Biochemist: How does a small protein grip a surface where tryptophans and leucines sit beside arginines and lysines? The target is a bacterial arsenite methyltransferase, and the binder is a 66-residue minibinder.

Target sequence: MHQHHVCPWWAGYWLASPLRRLLQNPDKILTDHIKPGMTVVDVGSGMGFWTIPMARLVGPAGKVIALDVQDKMLSSLQRRVTKAGVGDRVETRLCPGDRLAIDDLTGRVDFILAFAVVHEVPDVSILMGQLHRALHPGGKVLVGEPAGRVPDHEFAEELAAAEKAGLRVVDRPIISKSRAVVLEKTSHGS

Starting binder: DDELARRILRLMKDPDGSNDPELERLMLEYMREQPDPTEEDFEVFRRRMKRQGPRAFFNIFLDYVQ

A model of the two together, with the target as the first chain:
């Protein structure tokens, strides 16, 4: 029986710390997916471990939409992006319940990161549908899950929900201690 | 900095309880050096780490990364 968890806010400070870079390098993982000027989304942003590198990669003409269910996470994120000098291109959004609050972005997102978050959502099919609708035709999602927390079978169920929503697997990047796929919204009908 | 973080990770590789006081000290030092935690948040870290022990506390973080 699966237990629904969100990351405790106090763990967020460790998860956003430079120590995590010794375990996972966000620049190495993200650089092939994000280009200057893009609009990108960080699902389950926490305190900005991924958000800040994403903001650097999109540059001053781009935009990062950072989503989290916890106000304390986003408050810390806002302080961190300001200190990093990238606050001008980062918009935080507190998500109500089971929705991502991105309907205004329909068809306008170039890339979405969903790292260590899909296993935490109440309904994966609803999540995948929301990601699909937000993406530009040909837009991509990187889904990653900690291999120690998300077994192969559960990850396969997440991918099946993605395929059903119109997101096709186009790559399986190797990320240490993680299960990962790149999904694509096709330019034809999705 | 990187050296303090590497020392913490090295101590985590040796799950010998005799090193727990040093591990706790390094973890508190590391978090104190971070610019973001409020003093109230830092006290939550201290209390939780003392209750659970530094290894169990750090393993919670690792469970979300790995």
């Amino acid at each position: 029986m699966h237990q629904h968890h969100v990351c405790p806010w106090w763990a967020g400070y460790w998860l956003a710390s430079p120590l995590r870079r010794l375990l996972q390098n966000p620049d190495k993982i993200l650089t092939d997916h994000i280009k200057p000027g893009m609009t990108v989304v960080d699902v389950g942003s926490g305190m900005g471990f991924w958000t800040i590198p994403m903001a650097r990669l999109v540059g001053p003409a781009g935009k990062v939409i950072a989503l989290d269910v916890q106000d304390k996470m986003l408050s810390s994120l806002q302080r961190r992006v300001t200190k990093a000098g990238v606050g001008d291109r980062v918009e935080t959004r507190l998500c109500p319940g089971d929705r991502l609050a991105i309907d205004d972005l329909t068809g306008r997102v170039d890339f979405i990161l969903a790292f260590a978050v899909v296993h935490e959502v109440p309904d994966v099919s609803i999540l995948m549908g929301q990601l699909h609708r937000a993406l530009h035709p040909g837009g991509k999602v990187l889904v990653g899950e900690p291999a120690g927390r998300v077994p192969d079978h559960e990850f396969a169920e997440e991918l099946a929900a993605a395929e059903k929503a119109g997101l096709r697997v186009v790559d399986r990047p190797i990320i240490s201690k993680s299960r990962a796929v790149v999904l694509e919204k096709t330019s034809h009908g999705s | 900095d990187d050296e303090l973080a590497r020392r913490i990770l090295r101590l985590m590789k040796d799950p010998d309880g005799s090193n727990d006081p040093e591990l706790e000290r390094l973890m508190l030092e590391y978090m104190r050096e971070q610019p973001d935690p409020t003093e109230e948040d830092f006290e939550v870290f201290r209390r939780r780490m003392k209750r659970q022990g530094p290894r169990a506390f750090f393993n919670i973080f690792l469970d979300y990364v790995q």

Structural biologist: It has to cover the greasy side chains while accommodating the charged ones. All structures and outcomes here are model predictions, so experiments might show different effects. Each trial modifies the working design, meaning the best so far, and is compared with it.

Biochemist: What happens with D36Q, D41W, L62K and D63I together?

Structural biologist: The variant is less likely to bind, by the model. Binder Asp36 forms salt bridges with target Arg79 and Arg80, and Asp41 with target Lys72, while positions 62 and 63 only graze the target. Losing those charge pairs may matter, but the variant has no reliable placement, and no single substitution can be blamed.

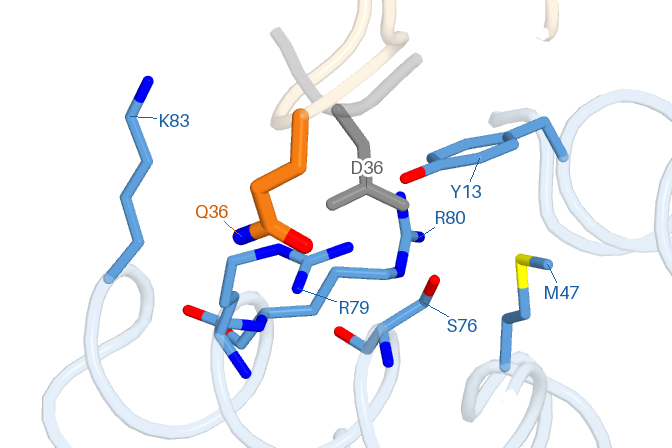
D36Q is shown near target Arg79 and Arg80, with the old side chain gray, the new one orange and target residues blue. Here and below, any dashes link polar atoms that lie close in one sampled model; the text follows the consensus of the predictions, so the two can differ.

Biochemist: And A5L, in the first helix?

Structural biologist: It is expected to hurt. Binder Ala5 rests against target Leu19, and with leucine the model finds no dependable arrangement. The larger side chain may crowd a snug spot.

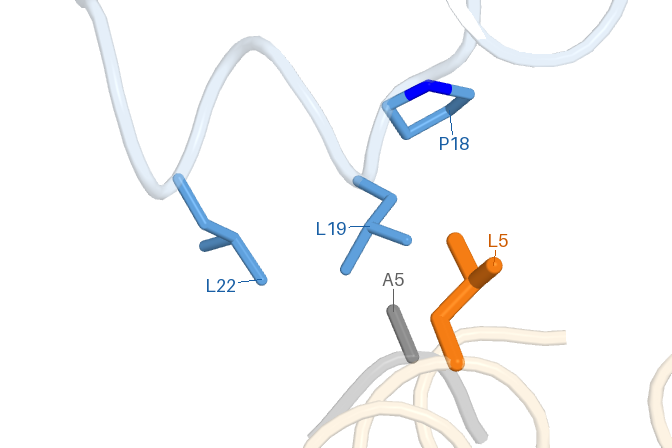
A5L is shown with target Pro18, Leu19 and Leu22.

Biochemist: What about D41Y, in the third helix?

Structural biologist: That underperforms in silico. Besides pairing with Lys72, binder Asp41 lies against target Trp9 and hydrogen-bonds to target Tyr13. The variant's position is uncertain, but tyrosine adds bulk and removes the charge, so I infer that a small acid fits better.

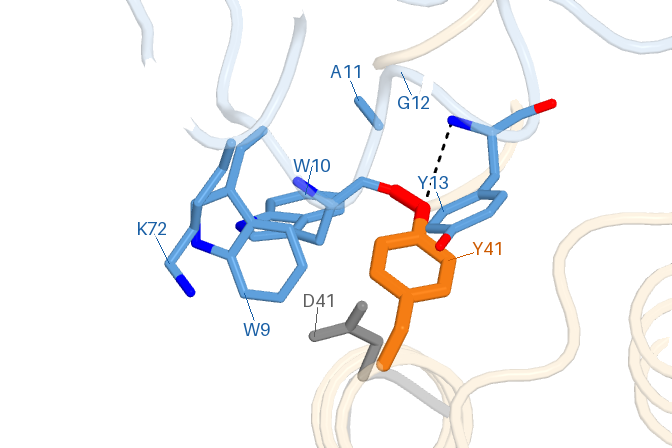
D41Y is shown with target Trp9, Tyr13 and Lys72.

Biochemist: How does F45Q fare, one turn along?

Structural biologist: It is predicted to bind more weakly. Binder Phe45 nestles against target Trp10 and Tyr13. Glutamine yields no trustworthy complex, perhaps because a polar amide covers those rings poorly.

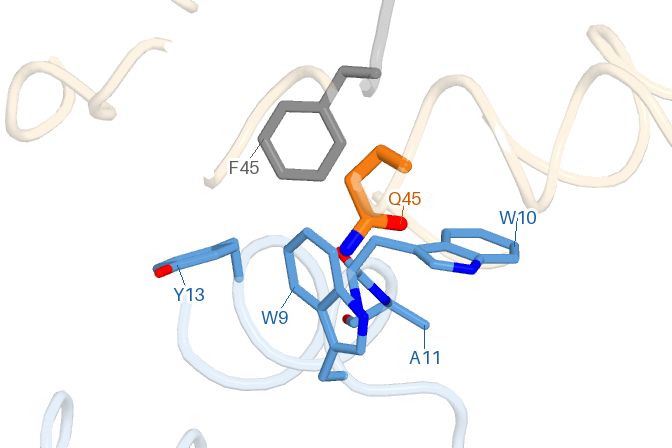
F45Q, laid onto the earlier design's pose, is shown with target Trp10 and Tyr13.

Biochemist: Take F57L, F58N, F61L and V65K, all in the fourth helix.

Structural biologist: The predicted effect is negative. The binder's three phenylalanines together cover target Trp10, Trp14, Leu15, Leu19 and Leu23, while Val65 meets target Arg20 and Leu23. The variant cannot be placed with confidence. Less hydrophobic cover and a lysine near an arginine are plausible causes, which this trial cannot separate.

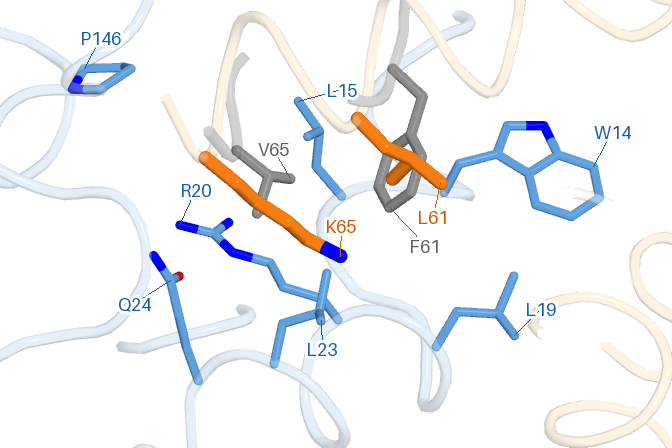
V65K and F61L are shown with target Trp14, Leu15, Leu19, Arg20 and Leu23.

Biochemist: What does R48P do?

Structural biologist: It is expected to hurt binding. Binder Arg48 leans on target Trp10 from the third helix, and the proline variant has no convincing pose. Proline lacks a backbone amide hydrogen, so it probably disturbs that helix.

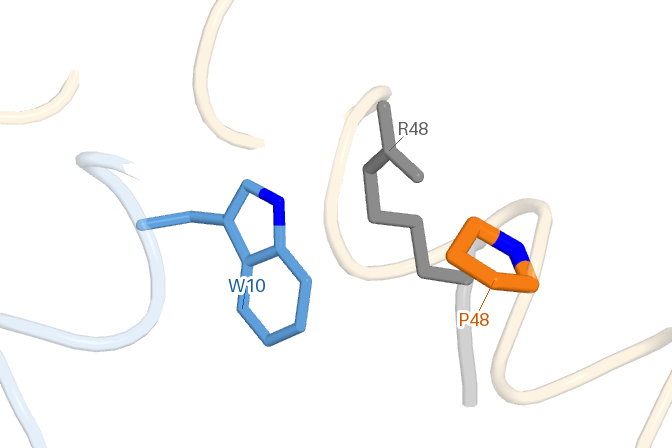
R48P is shown beside target Trp10.

Biochemist: And R48E at the same position?

Structural biologist: This is predicted to bind more tightly and becomes the working design. Glu48 still touches Trp10, which binder Val44 now joins, and binder Ile8 and Leu9 reach target Leu19. Binder Tyr30 leaves target Trp14 and Ser17, and Asp36 loses its bridge to Arg79. Glutamate tolerates a helix and may suit a site with many basic residues, though it forms no salt bridge itself.

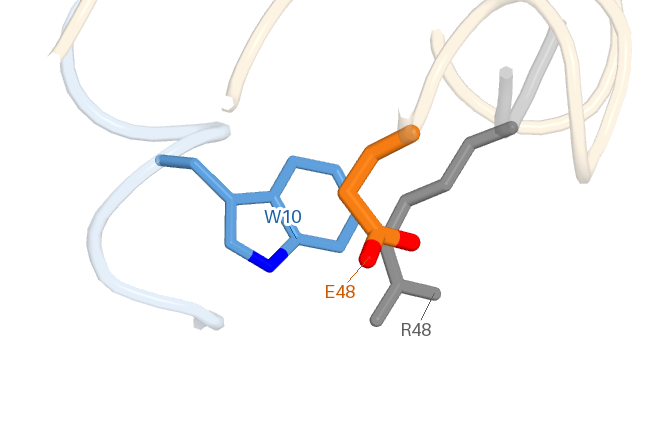
R48E is shown beside target Trp10.

Biochemist: What comes of P35L with F58N?

Structural biologist: The pair outperforms the working design in silico and is carried forward. Binder Pro35, in a loop, touched target Lys83. Leu35 instead lies across target Tyr13, Trp14 and Ser17, with a backbone hydrogen bond to Arg80, while Asp36 switches from Arg80 to Lys83. Phe58 was by now only brushing Trp14, and Asn58 makes no lasting contact. The leucine's added cover is a tempting explanation, but it is not tested alone.

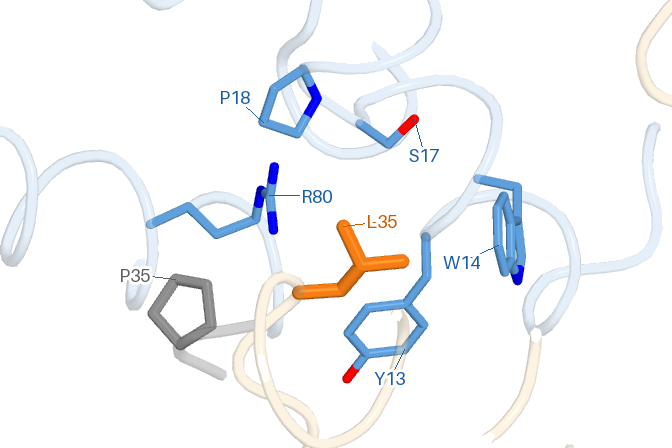
P35L, with the old binder laid onto the new pose, is shown with target Tyr13, Trp14, Ser17 and Arg80.

Biochemist: How about D1P, F45M, Y64H and Q66E?

Structural biologist: By the model, this variant is more likely to bind, and all four are kept. Position 1 stays clear of the target. Phe45 was touching Trp10 and Trp14, whereas Met45 meets Tyr13 and, unlike glutamine, remains hydrophobic. His64 preserves the tyrosine's contact with Leu15 and hydrogen bond to target Glu120, trading target Cys7 for Ala116. Glu66 retains a backbone hydrogen bond to target Gly148, adds one to Ala147, and stays beside target Lys177, where an acid may be welcome. The credit belongs to the set.

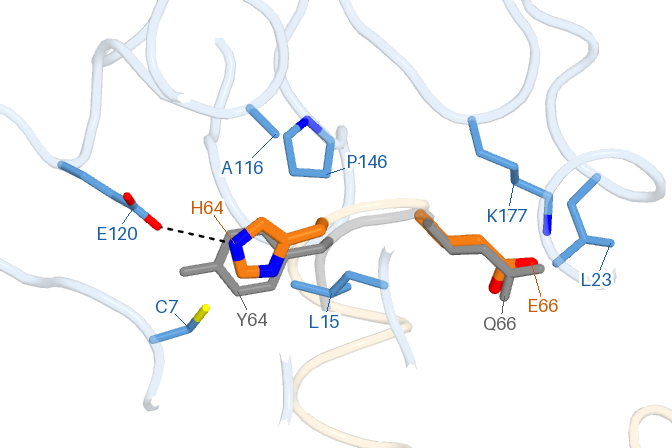
Y64H and Q66E are shown with target Cys7, Leu15, Ala116, Glu120 and Lys177.

Biochemist: What is the outcome for L9V, P37F, D41Y and F57E?

Structural biologist: They are predicted to bind far more weakly, with no reliable pose. Binder Leu9 covers target Leu19 and Leu22, Pro37 sits on Tyr13, and Phe57 spans Trp10 and Trp14. Valine has less reach, phenylalanine may crowd position 37, and glutamate brings charge to a greasy spot. D41Y, already unfavorable alone, again removes the partner of Lys72.

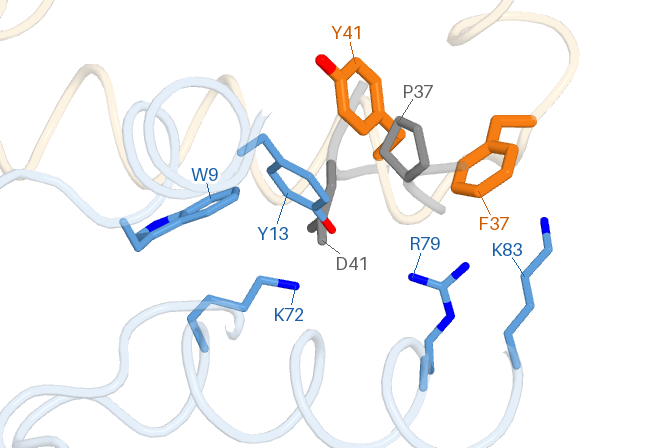
D41Y and P37F, laid onto the earlier design's pose, are shown with target Trp9, Tyr13 and Lys72.

Biochemist: And F57R, N58A, I60F and E66L?

Structural biologist: The predicted effect is strongly negative. Arg57 gives up both tryptophans, and Ala58 loses a hydrogen bond that Asn58 has by now formed with Trp14. Phe60 keeps the isoleucine's contact with target Ala11 but not Pro8. Leu66 moves to Leu23, abandoning Lys177 and the backbone bonds to Ala147 and Gly148. Any of these losses could contribute.

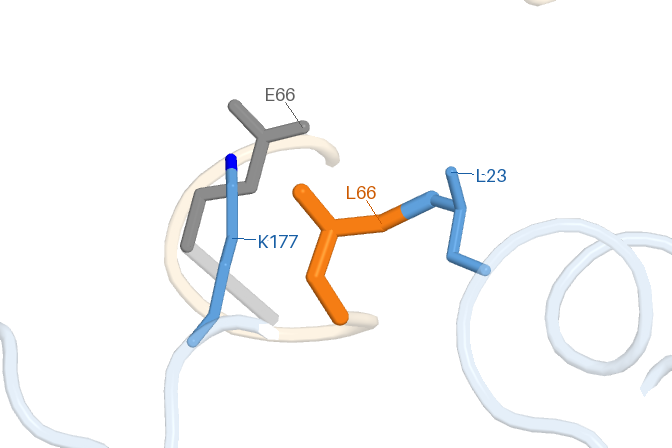
E66L, with the old binder laid onto the new pose, is shown with target Leu23 and Lys177.

Biochemist: What about M31Y with E48A?

Structural biologist: That variant is much less likely to bind, by the model. Yet Tyr31, in the second helix, still touches Trp14, and Ala48 still touches Trp10. Elsewhere, binder Asn58 loses its hydrogen bond and Val65 leaves Leu23, while Leu35 regains Trp14. The contacts don't readily explain so large a drop.

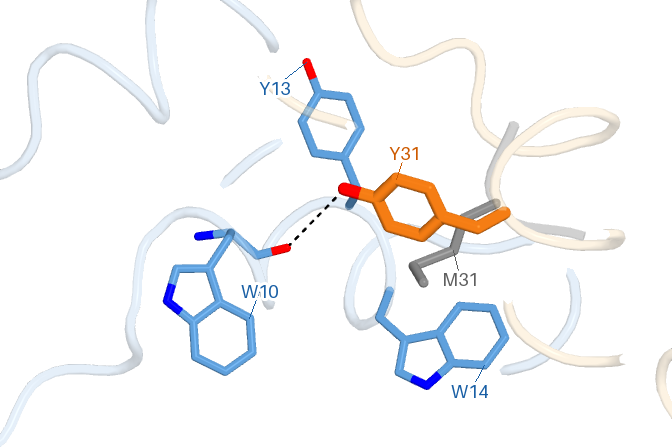
M31Y is shown with target Trp10, Tyr13 and Trp14.

Biochemist: What does N58F do, restoring the original residue?

Structural biologist: It is expected to help, and it enters the working design. Phe58 exchanges the hydrogen bond to Trp14 for packing against both Trp14 and Leu19. Binder Leu35 recovers Trp14 and Arg80, and Ile60 reaches Trp10, though contacts with target Pro18 fade. Hydrophobic cover appears to be worth more here than that hydrogen bond, so F58N may have been a passenger in the earlier pair.

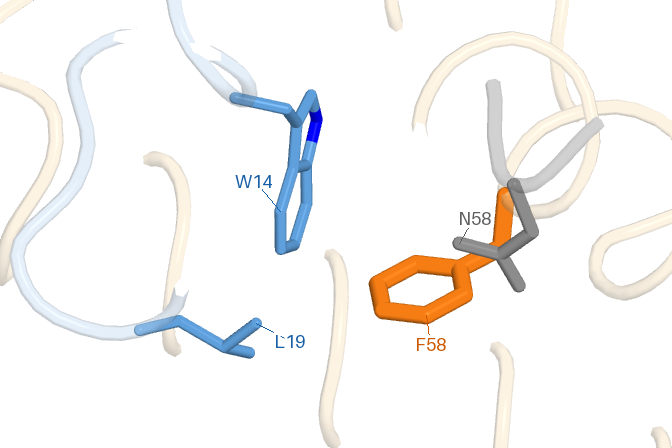
N58F is shown with target Trp14 and Leu19.

Biochemist: How do D2Y and E39P fare?

Structural biologist: The predicted effect is about neutral, so neither is kept. Binder Asp2 had no steady partner, whereas Tyr2 reaches target Pro18 and Leu22. Position 39 stays out of contact either way. Extra contact at the edge need not improve a design.

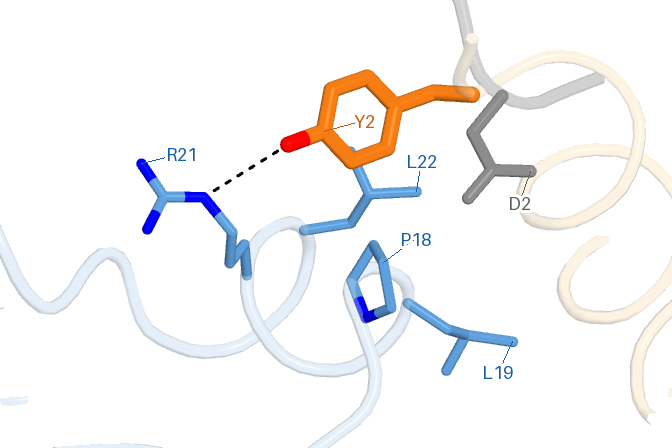
D2Y is shown with target Pro18 and Leu22.

Biochemist: And K13R?

Structural biologist: Predicted binding is essentially unchanged, and the working design stands. Neither lysine nor arginine at binder position 13 engages the target, and the charge is the same.

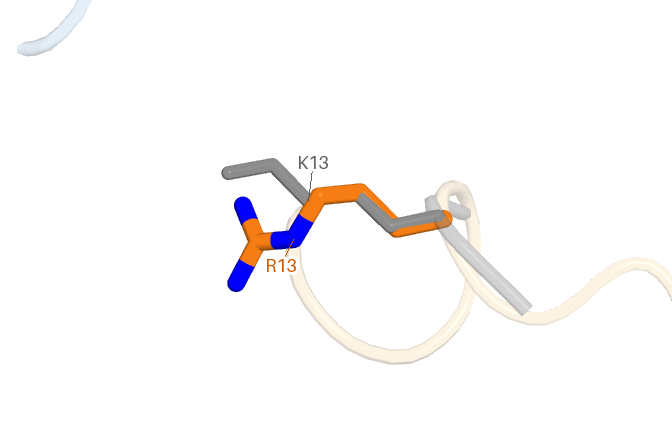
K13R is shown with no target residue close enough to draw.

Biochemist: Which design is best overall?

Structural biologist: The one carrying D1P, P35L, F45M, R48E, Y64H and Q66E, with Phe58 restored. It far outperforms the start in silico, and its interface is modelled with confidence.

Final binder: PDELARRILRLMKDPDGSNDPELERLMLEYMREQLDPTEEDFEVMRREMKRQGPRAFFNIFLDHVE

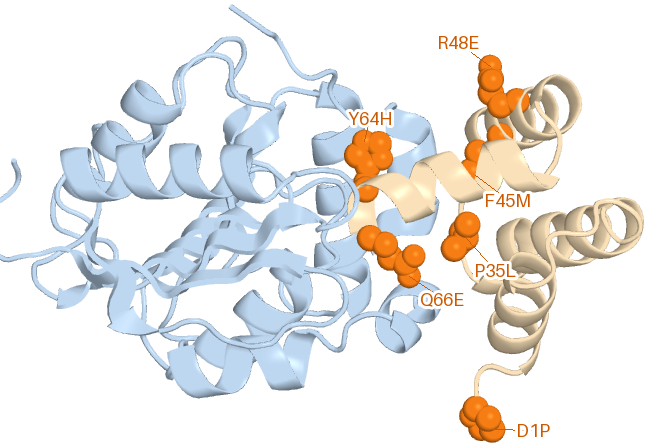
The final complex is shown with the target pale blue, the binder pale orange and side chains that differ from the start as orange spheres.

Biochemist: So what does this target want from a binder?

Structural biologist: The predictions favor broad hydrophobic cover of target Trp10, Tyr13, Trp14, Leu15, Leu19 and Leu23. Binder Phe57, Phe58 and Phe61 supply the aromatic center, supported by Leu9, Tyr30, Met31, Leu35 and Met45, with a small alanine at position 5.

Around that, they favor acids: binder Asp41 pairing with target Lys72, Asp36 with Lys83, Glu48 beside Trp10, and Glu66 near Lys177, its backbone bonded to Ala147 and Gly148. The single-substitution evidence covers positions 5, 41, 45, 48 and 58, while the other preferences rest on grouped substitutions or contacts alone.

They disfavor extra bulk at 5, a large aromatic at 41, polar amides at 45 or 58, and proline at 48. Charge at 57 is also suspect, although it appears only alongside other substitutions.